Substitutions in a minibinder against angiopoietin-related protein 2

The target was the fibrinogen C-terminal domain of human angiopoietin-related protein 2. Its site consisted mostly of loops, presenting aromatic side chains, charged patches and exposed backbone to a 72-residue, two-helix binder. All structures and effects on binding described here were computed, not measured.

Target sequence: DKPSGPWRDCLQALEDGHDTSSIYLVKPENTNRLMQVWCDQRHDPGGWTVIQRRLDGSVNFFRNWETYKQGFGNIDGEYWLGLENIYWLTNQGNYKLLVTMEDWSGRKVFAEYASFRLEPESEYYKLRLGRYHGNAGDSFTWHNGKQFTTLDRDHDVYTGNCAHYQKGGWWYNACAHSNLNGVWYRGGHYRSRYQDGVYWAEFRGGSYSLKKVVMMIRPNP

Starting binder: KLKRRLSQEEKEAFRRTFAKLFRLNLAQLEEYRADGSNSEEEVREFEADIFDIIGQREAFLAEIAAQDEEDR

Residues numbered up to 72 below belong to the binder, and those from Trp142 onward to the target. Each candidate was built on and compared with the reference, the best design at that point, beginning with the starting binder.

1. Phe14→Ile/Gln28→Glu/Glu63→Leu was computed to be favorable and became the reference. Gln28 had hydrogen-bonded to the backbone of target Arg204 and Ser207, whereas Glu28 engaged that of Gly206 and Ser207. A carboxylate may suit this loop because it readily accepts hydrogen bonds from backbone amides. Ile14 stayed against Trp142 but lacked the phenylalanine's reach to Asn173 and Ala174, and Leu63 only grazed Thr159. No single substitution could be credited.

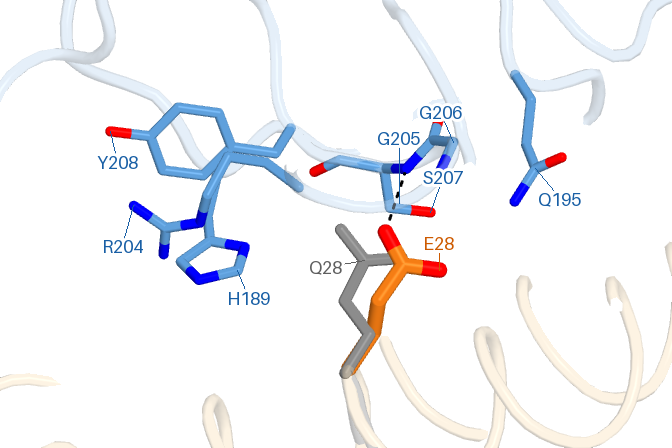
Gln28→Glu beside target Arg204, Gly205, Gly206 and Ser207, with the old side chain gray, the new one orange and target residues blue. Dashes in these pictures mark polar contacts in a single prediction; a bond that most other predictions lack is treated as absent in the text.

2. Thr17→Phe/Phe18→Leu/Glu45→Tyr was computed to be strongly unfavorable. The candidate could not be placed reliably on the target. In the reference, Thr17 lay against target Trp142 and His177, Phe18 touched Trp142 and Ala174, and Glu45 formed a salt bridge with Arg191. Crowding at 17, loss of the ring at 18 and loss of the charge at 45 were all possible causes.

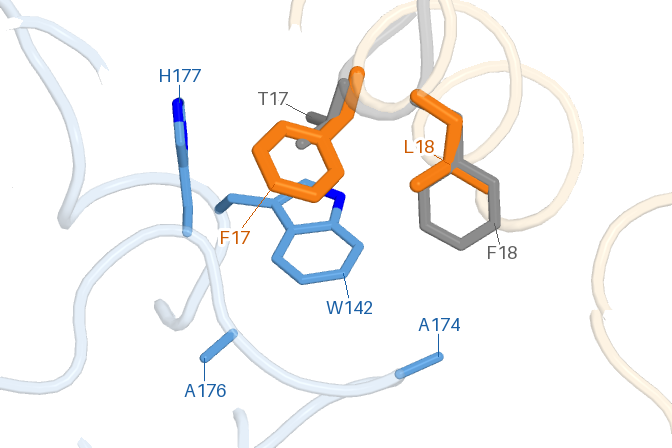
Thr17→Phe/Phe18→Leu with target Trp142, Ala174, Ala176 and His177.

3. For Lys1→Arg/Asp49→Glu/Ile53→Gln, the computed effect was neutral, and the reference stood. Glu49 preserved the salt bridge to target Arg191 but not the aspartate's hydrogen bond to the Ser192 backbone. Gln53 rested on Gln195 as isoleucine had and added a hydrogen bond, while residue 1 still only brushed Thr159. Small gains and losses may have cancelled.

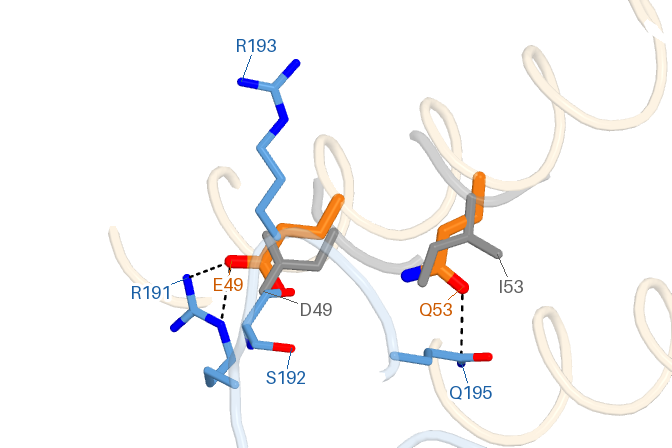
Asp49→Glu/Ile53→Gln near target Arg191, Ser192, Arg193 and Gln195.

4. Thr17→Val/Phe51→Arg made no appreciable computed difference and was not kept. Valine, similar in shape to threonine, met the same target residues, Trp142 and His177, suggesting that the hydroxyl was dispensable. Neither residue at 51 made lasting contact with the target.

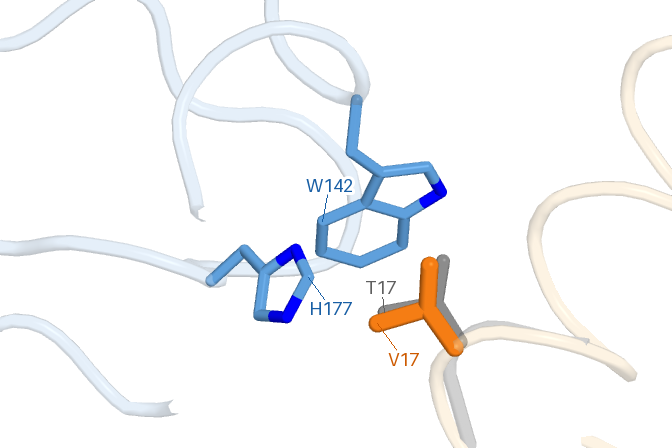
Thr17→Val with target Trp142 and His177.

5. The candidate Glu28→Asp/Glu42→Asp/Gln56→Phe was computed to be highly unfavorable. The shorter Asp28 still hydrogen-bonded to the backbone of target Gly206 and Ser207 but no longer nestled against Gly205 and Gly206. Phe56 leaned on Tyr158, whereas glutamine had touched Tyr194. Asp42 gained a salt bridge to Arg191, while binder Lys3 lost its own to Asp156. A looser fit at 28 may have contributed, though it was not tested alone.

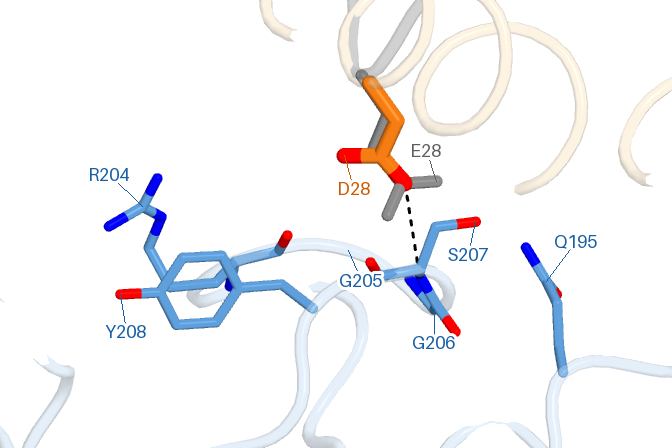
Glu28→Asp beside target Gln195 and the segment from Arg204 to Tyr208.

6. Gln8→Arg/Ala13→Asn/Glu28→Leu/Gln56→Phe had a large unfavorable computed effect. No dependable complex emerged, so new contacts could not be read. Leucine could not have reproduced the hydrogen bonds from Glu28 to the target backbone, which offered one explanation. However, Phe56 was shared with the preceding candidate, and Asn13 added bulk near Trp142.

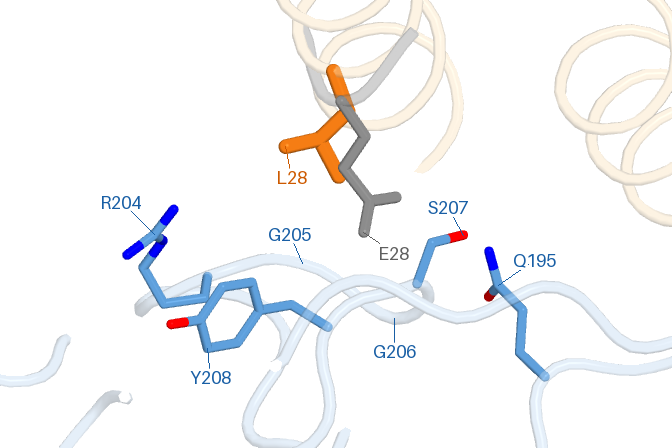
Glu28→Leu with target Arg204, Gly205, Gly206 and Ser207.

7. Lys3→His/Thr17→Tyr/Asp49→Ile was computed to be unfavorable by a wide margin. Lys3 had formed salt bridges with target Asp154 and Asp156. Histidine, shorter and mostly uncharged, hydrogen-bonded to Asp154 and stayed against the loop without those bridges. Ile49 touched Arg191 and Ser192 but gave up the aspartate's salt bridge and hydrogen bond. Tyr17 remained on Trp142 and His177. Lost charge pairing was a plausible cause, although bulk at 17 could not be excluded.

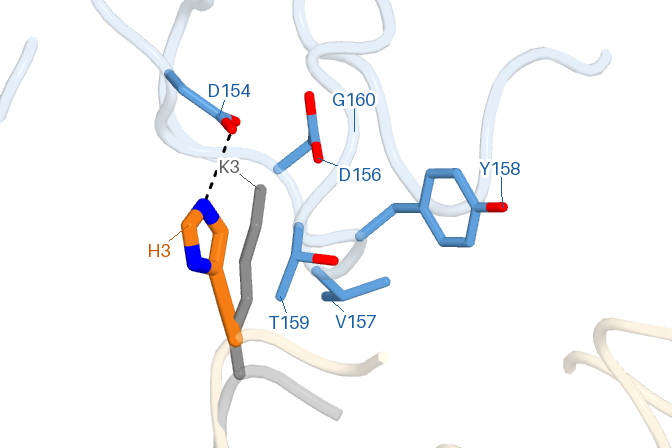
Lys3→His with target Asp154 and the segment from Asp156 to Gly160.

8. Gln8→Arg/Ala13→Gly/Thr17→Val/Gln56→Arg was computed to be slightly favorable, and all four substitutions entered the reference. Arg56 retained glutamine's contact with target Tyr194 and added a hydrogen bond to the Arg193 backbone, a possible benefit of a longer donor side chain. Val17 sat on Trp142 and His177 as before, Gly13 only skimmed Trp142, and Arg8 had no steady partner. Elsewhere, binder Asp49 lost its bond to the Ser192 backbone.

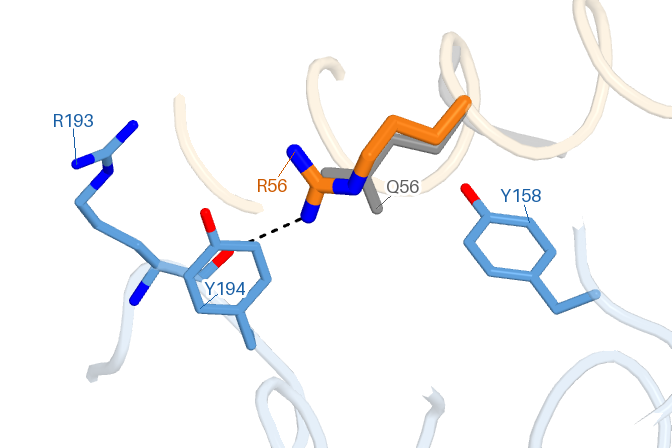
Gln56→Arg near target Tyr158, Arg193 and Tyr194.

9. With Lys3→Thr/Leu6→Thr/Glu45→Met/Phe46→Ser, the computed outcome was strongly unfavorable. The binder's placement became uncertain. The substitutions removed the charges that had paired Lys3 with target Asp154 and Asp156, and Glu45 with Arg191. They also put small polar residues where Leu6 had met Val157 and Phe46 had met Arg191 and Ser207. Disturbing both regions at once may have been too much.

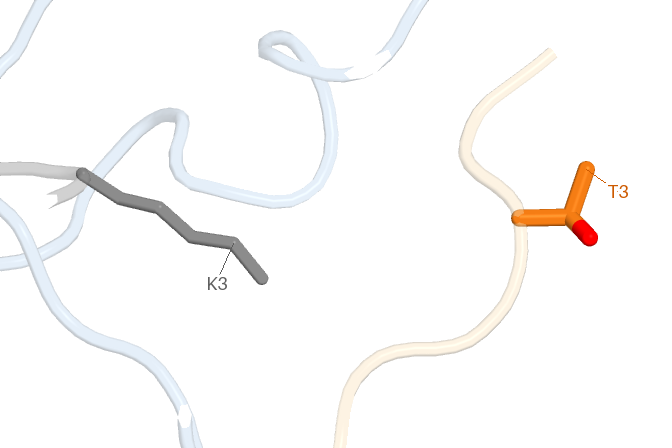
Lys3→Thr, with the old binder laid onto the new pose and no target residue near enough to draw.

10. Leu21→Trp/Glu28→Asn/Phe46→Ser was computed to be very unfavorable and gave no trustworthy bound arrangement. Leu21 had only lightly touched target Ala176, His177 and Ala201, but that need not have meant room for tryptophan. Asn28 lacked glutamate's reach and charge, and Ser46 again removed the ring beside Arg191. Their effects could not be separated.

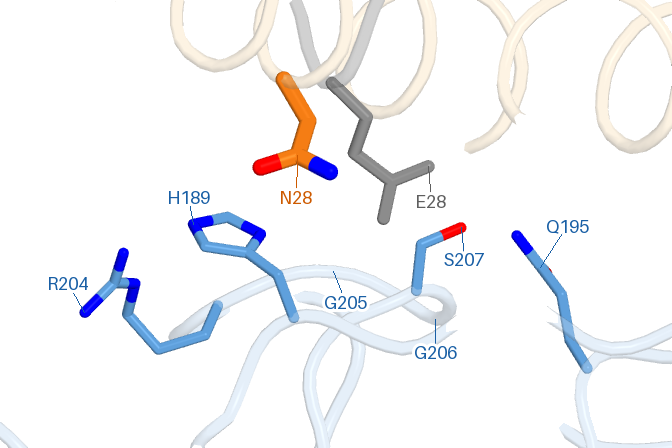
Glu28→Asn with target His189, Gln195 and the segment from Arg204 to Ser207.

11. Phe22→Val/Glu28→Gln/Val43→Ala was computed to be unfavorable. Gln28 returned to bonding with the backbone of target Arg204 and Ser207 and also bonded to the Ser207 side chain, but lost the link to Gly206. Positions 22 and 43 had no steady target contact before or after. This pointed to a preference for the carboxylate at 28, although the other substitutions might have affected the binder's own fold.

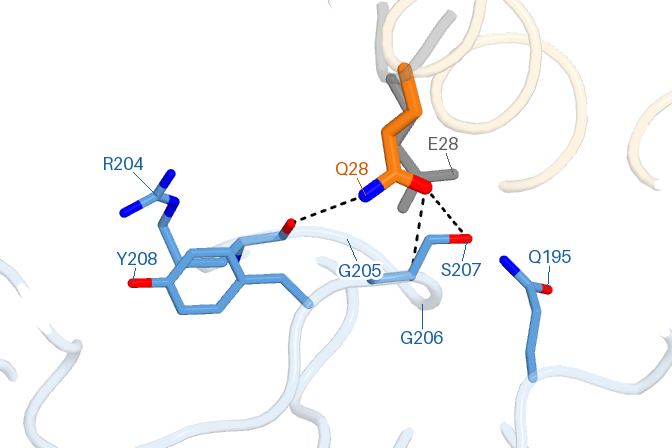
Glu28→Gln beside target Arg204, Gly205, Gly206 and Ser207.

12. For Ile14→Met/Glu45→Trp/Ile53→Asn, the prediction was strongly unfavorable, with no reliable position on the target. Ile14 had rested on target Trp142 and Ile53 on Gln195, while Glu45 had paired with Arg191. As in candidates 2 and 9, losing Glu45 coincided with an uncertain complex, which suggested a role for its charge without isolating it.

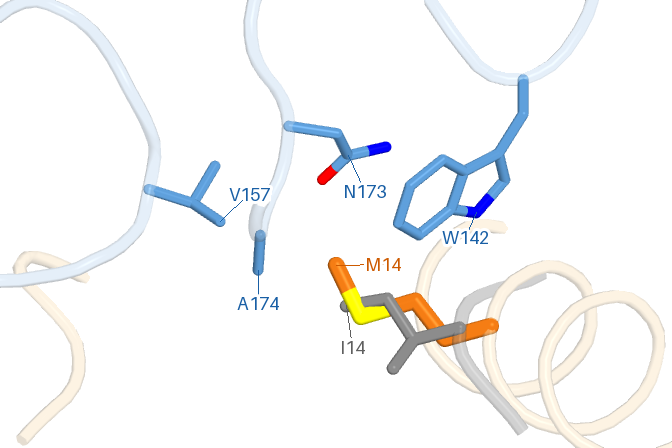
Ile14→Met with target Trp142, Val157, Asn173 and Ala174.

13. Glu9→Ala/Phe22→Lys was computed to be slightly favorable and was carried forward as the reference. Neither position held a steady target contact before or after. Binder Asn25 gained a hydrogen bond to target Gln195, but the contacts offered no direct explanation at the substituted sites.

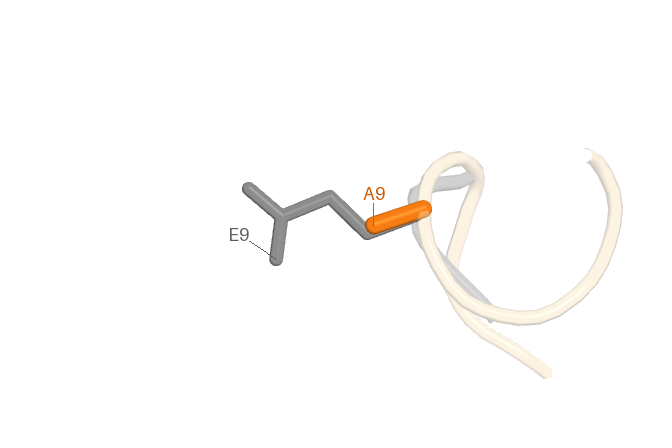
Glu9→Ala, with no target residue close enough to draw.

14. Phe18→Tyr/Tyr32→Val/Asp49→Trp came out slightly unfavorable in the computation. Trp49 spread across much of the target loop from Tyr190 to Gln195 and hydrogen-bonded to its backbone, at the cost of the salt bridge to Arg191. Val32 lost the tyrosine's contact with Arg191, and Tyr18 bonded to the Ala174 backbone but left Trp142. The broader contact at 49 apparently did not make up for the losses.

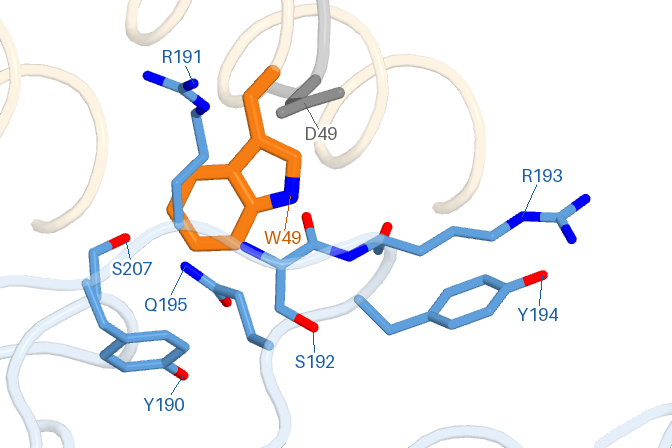
Asp49→Trp with target Ser207 and the segment from Tyr190 to Gln195.

15. Val17→Thr/Gly55→Ala/Phe60→Tyr/Arg72→Gln was computed to be neutral, leaving the reference unchanged. Tyr60 kept the ring against target Tyr158, Thr159 and Ala174, and exchanged close contact with Val157 for a hydrogen bond to its backbone. Thr17 touched the same residues as valine, and positions 55 and 72 stayed outside the interface.

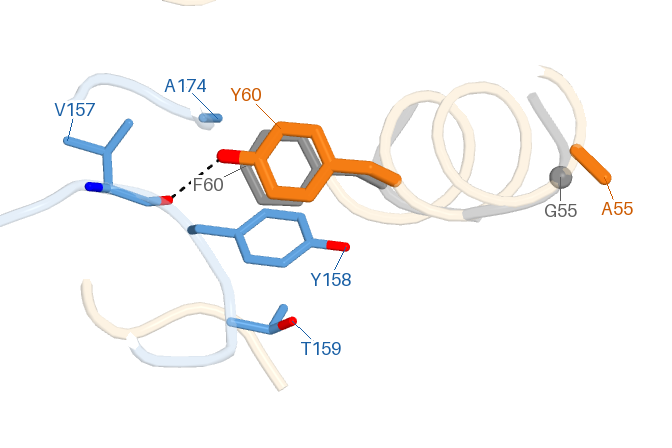
Gly55→Ala/Phe60→Tyr with target Val157, Tyr158, Thr159 and Ala174.

The best design was candidate 13, which carried Gln8→Arg/Glu9→Ala/Ala13→Gly/Phe14→Ile/Thr17→Val/Phe22→Lys/Gln28→Glu/Gln56→Arg/Glu63→Leu. It was computed to be far more favorable than the start, with a confidently predicted interface.

Final binder: KLKRRLSRAEKEGIRRVFAKLKRLNLAELEEYRADGSNSEEEVREFEADIFDIIGRREAFLALIAAQDEEDR

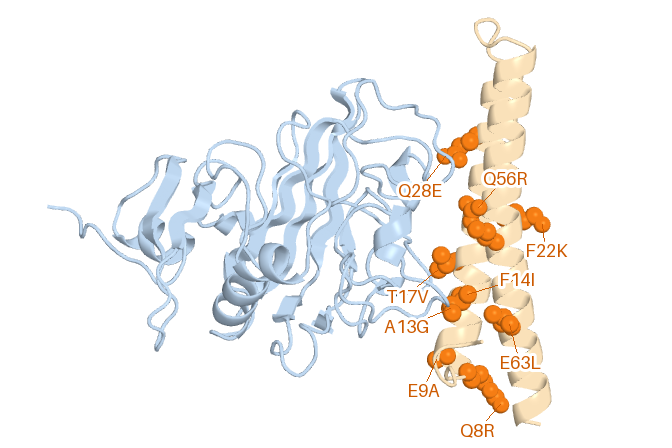
The whole final complex, with the target pale blue, the binder pale orange and side chains that differ from the start as orange spheres.

Because substitutions always came in groups, the target's preferences at single positions remained inferences. The predictions favored glutamate at binder position 28, facing the backbone of target Gly206 and Ser207, and lysine at 3, paired with Asp154 and Asp156. Around target Arg191 they favored acids at 45 and 49, with either aspartate or glutamate at 49, supported by aromatic rings at 32 and 46. Target Trp142 was best covered by Ile14, Phe18 and a small branched residue, valine or threonine, at 17. Phenylalanine or tyrosine at 60 suited Tyr158, arginine at 56 reached the Arg193 backbone, and binder Asn25, Ile53 and Arg57 met Gln195. The predictions argued against shortening or neutralizing Glu28, removing the charges at 3, 45 or 49, placing large aromatics at 17 or 21, and reducing Phe46 to serine.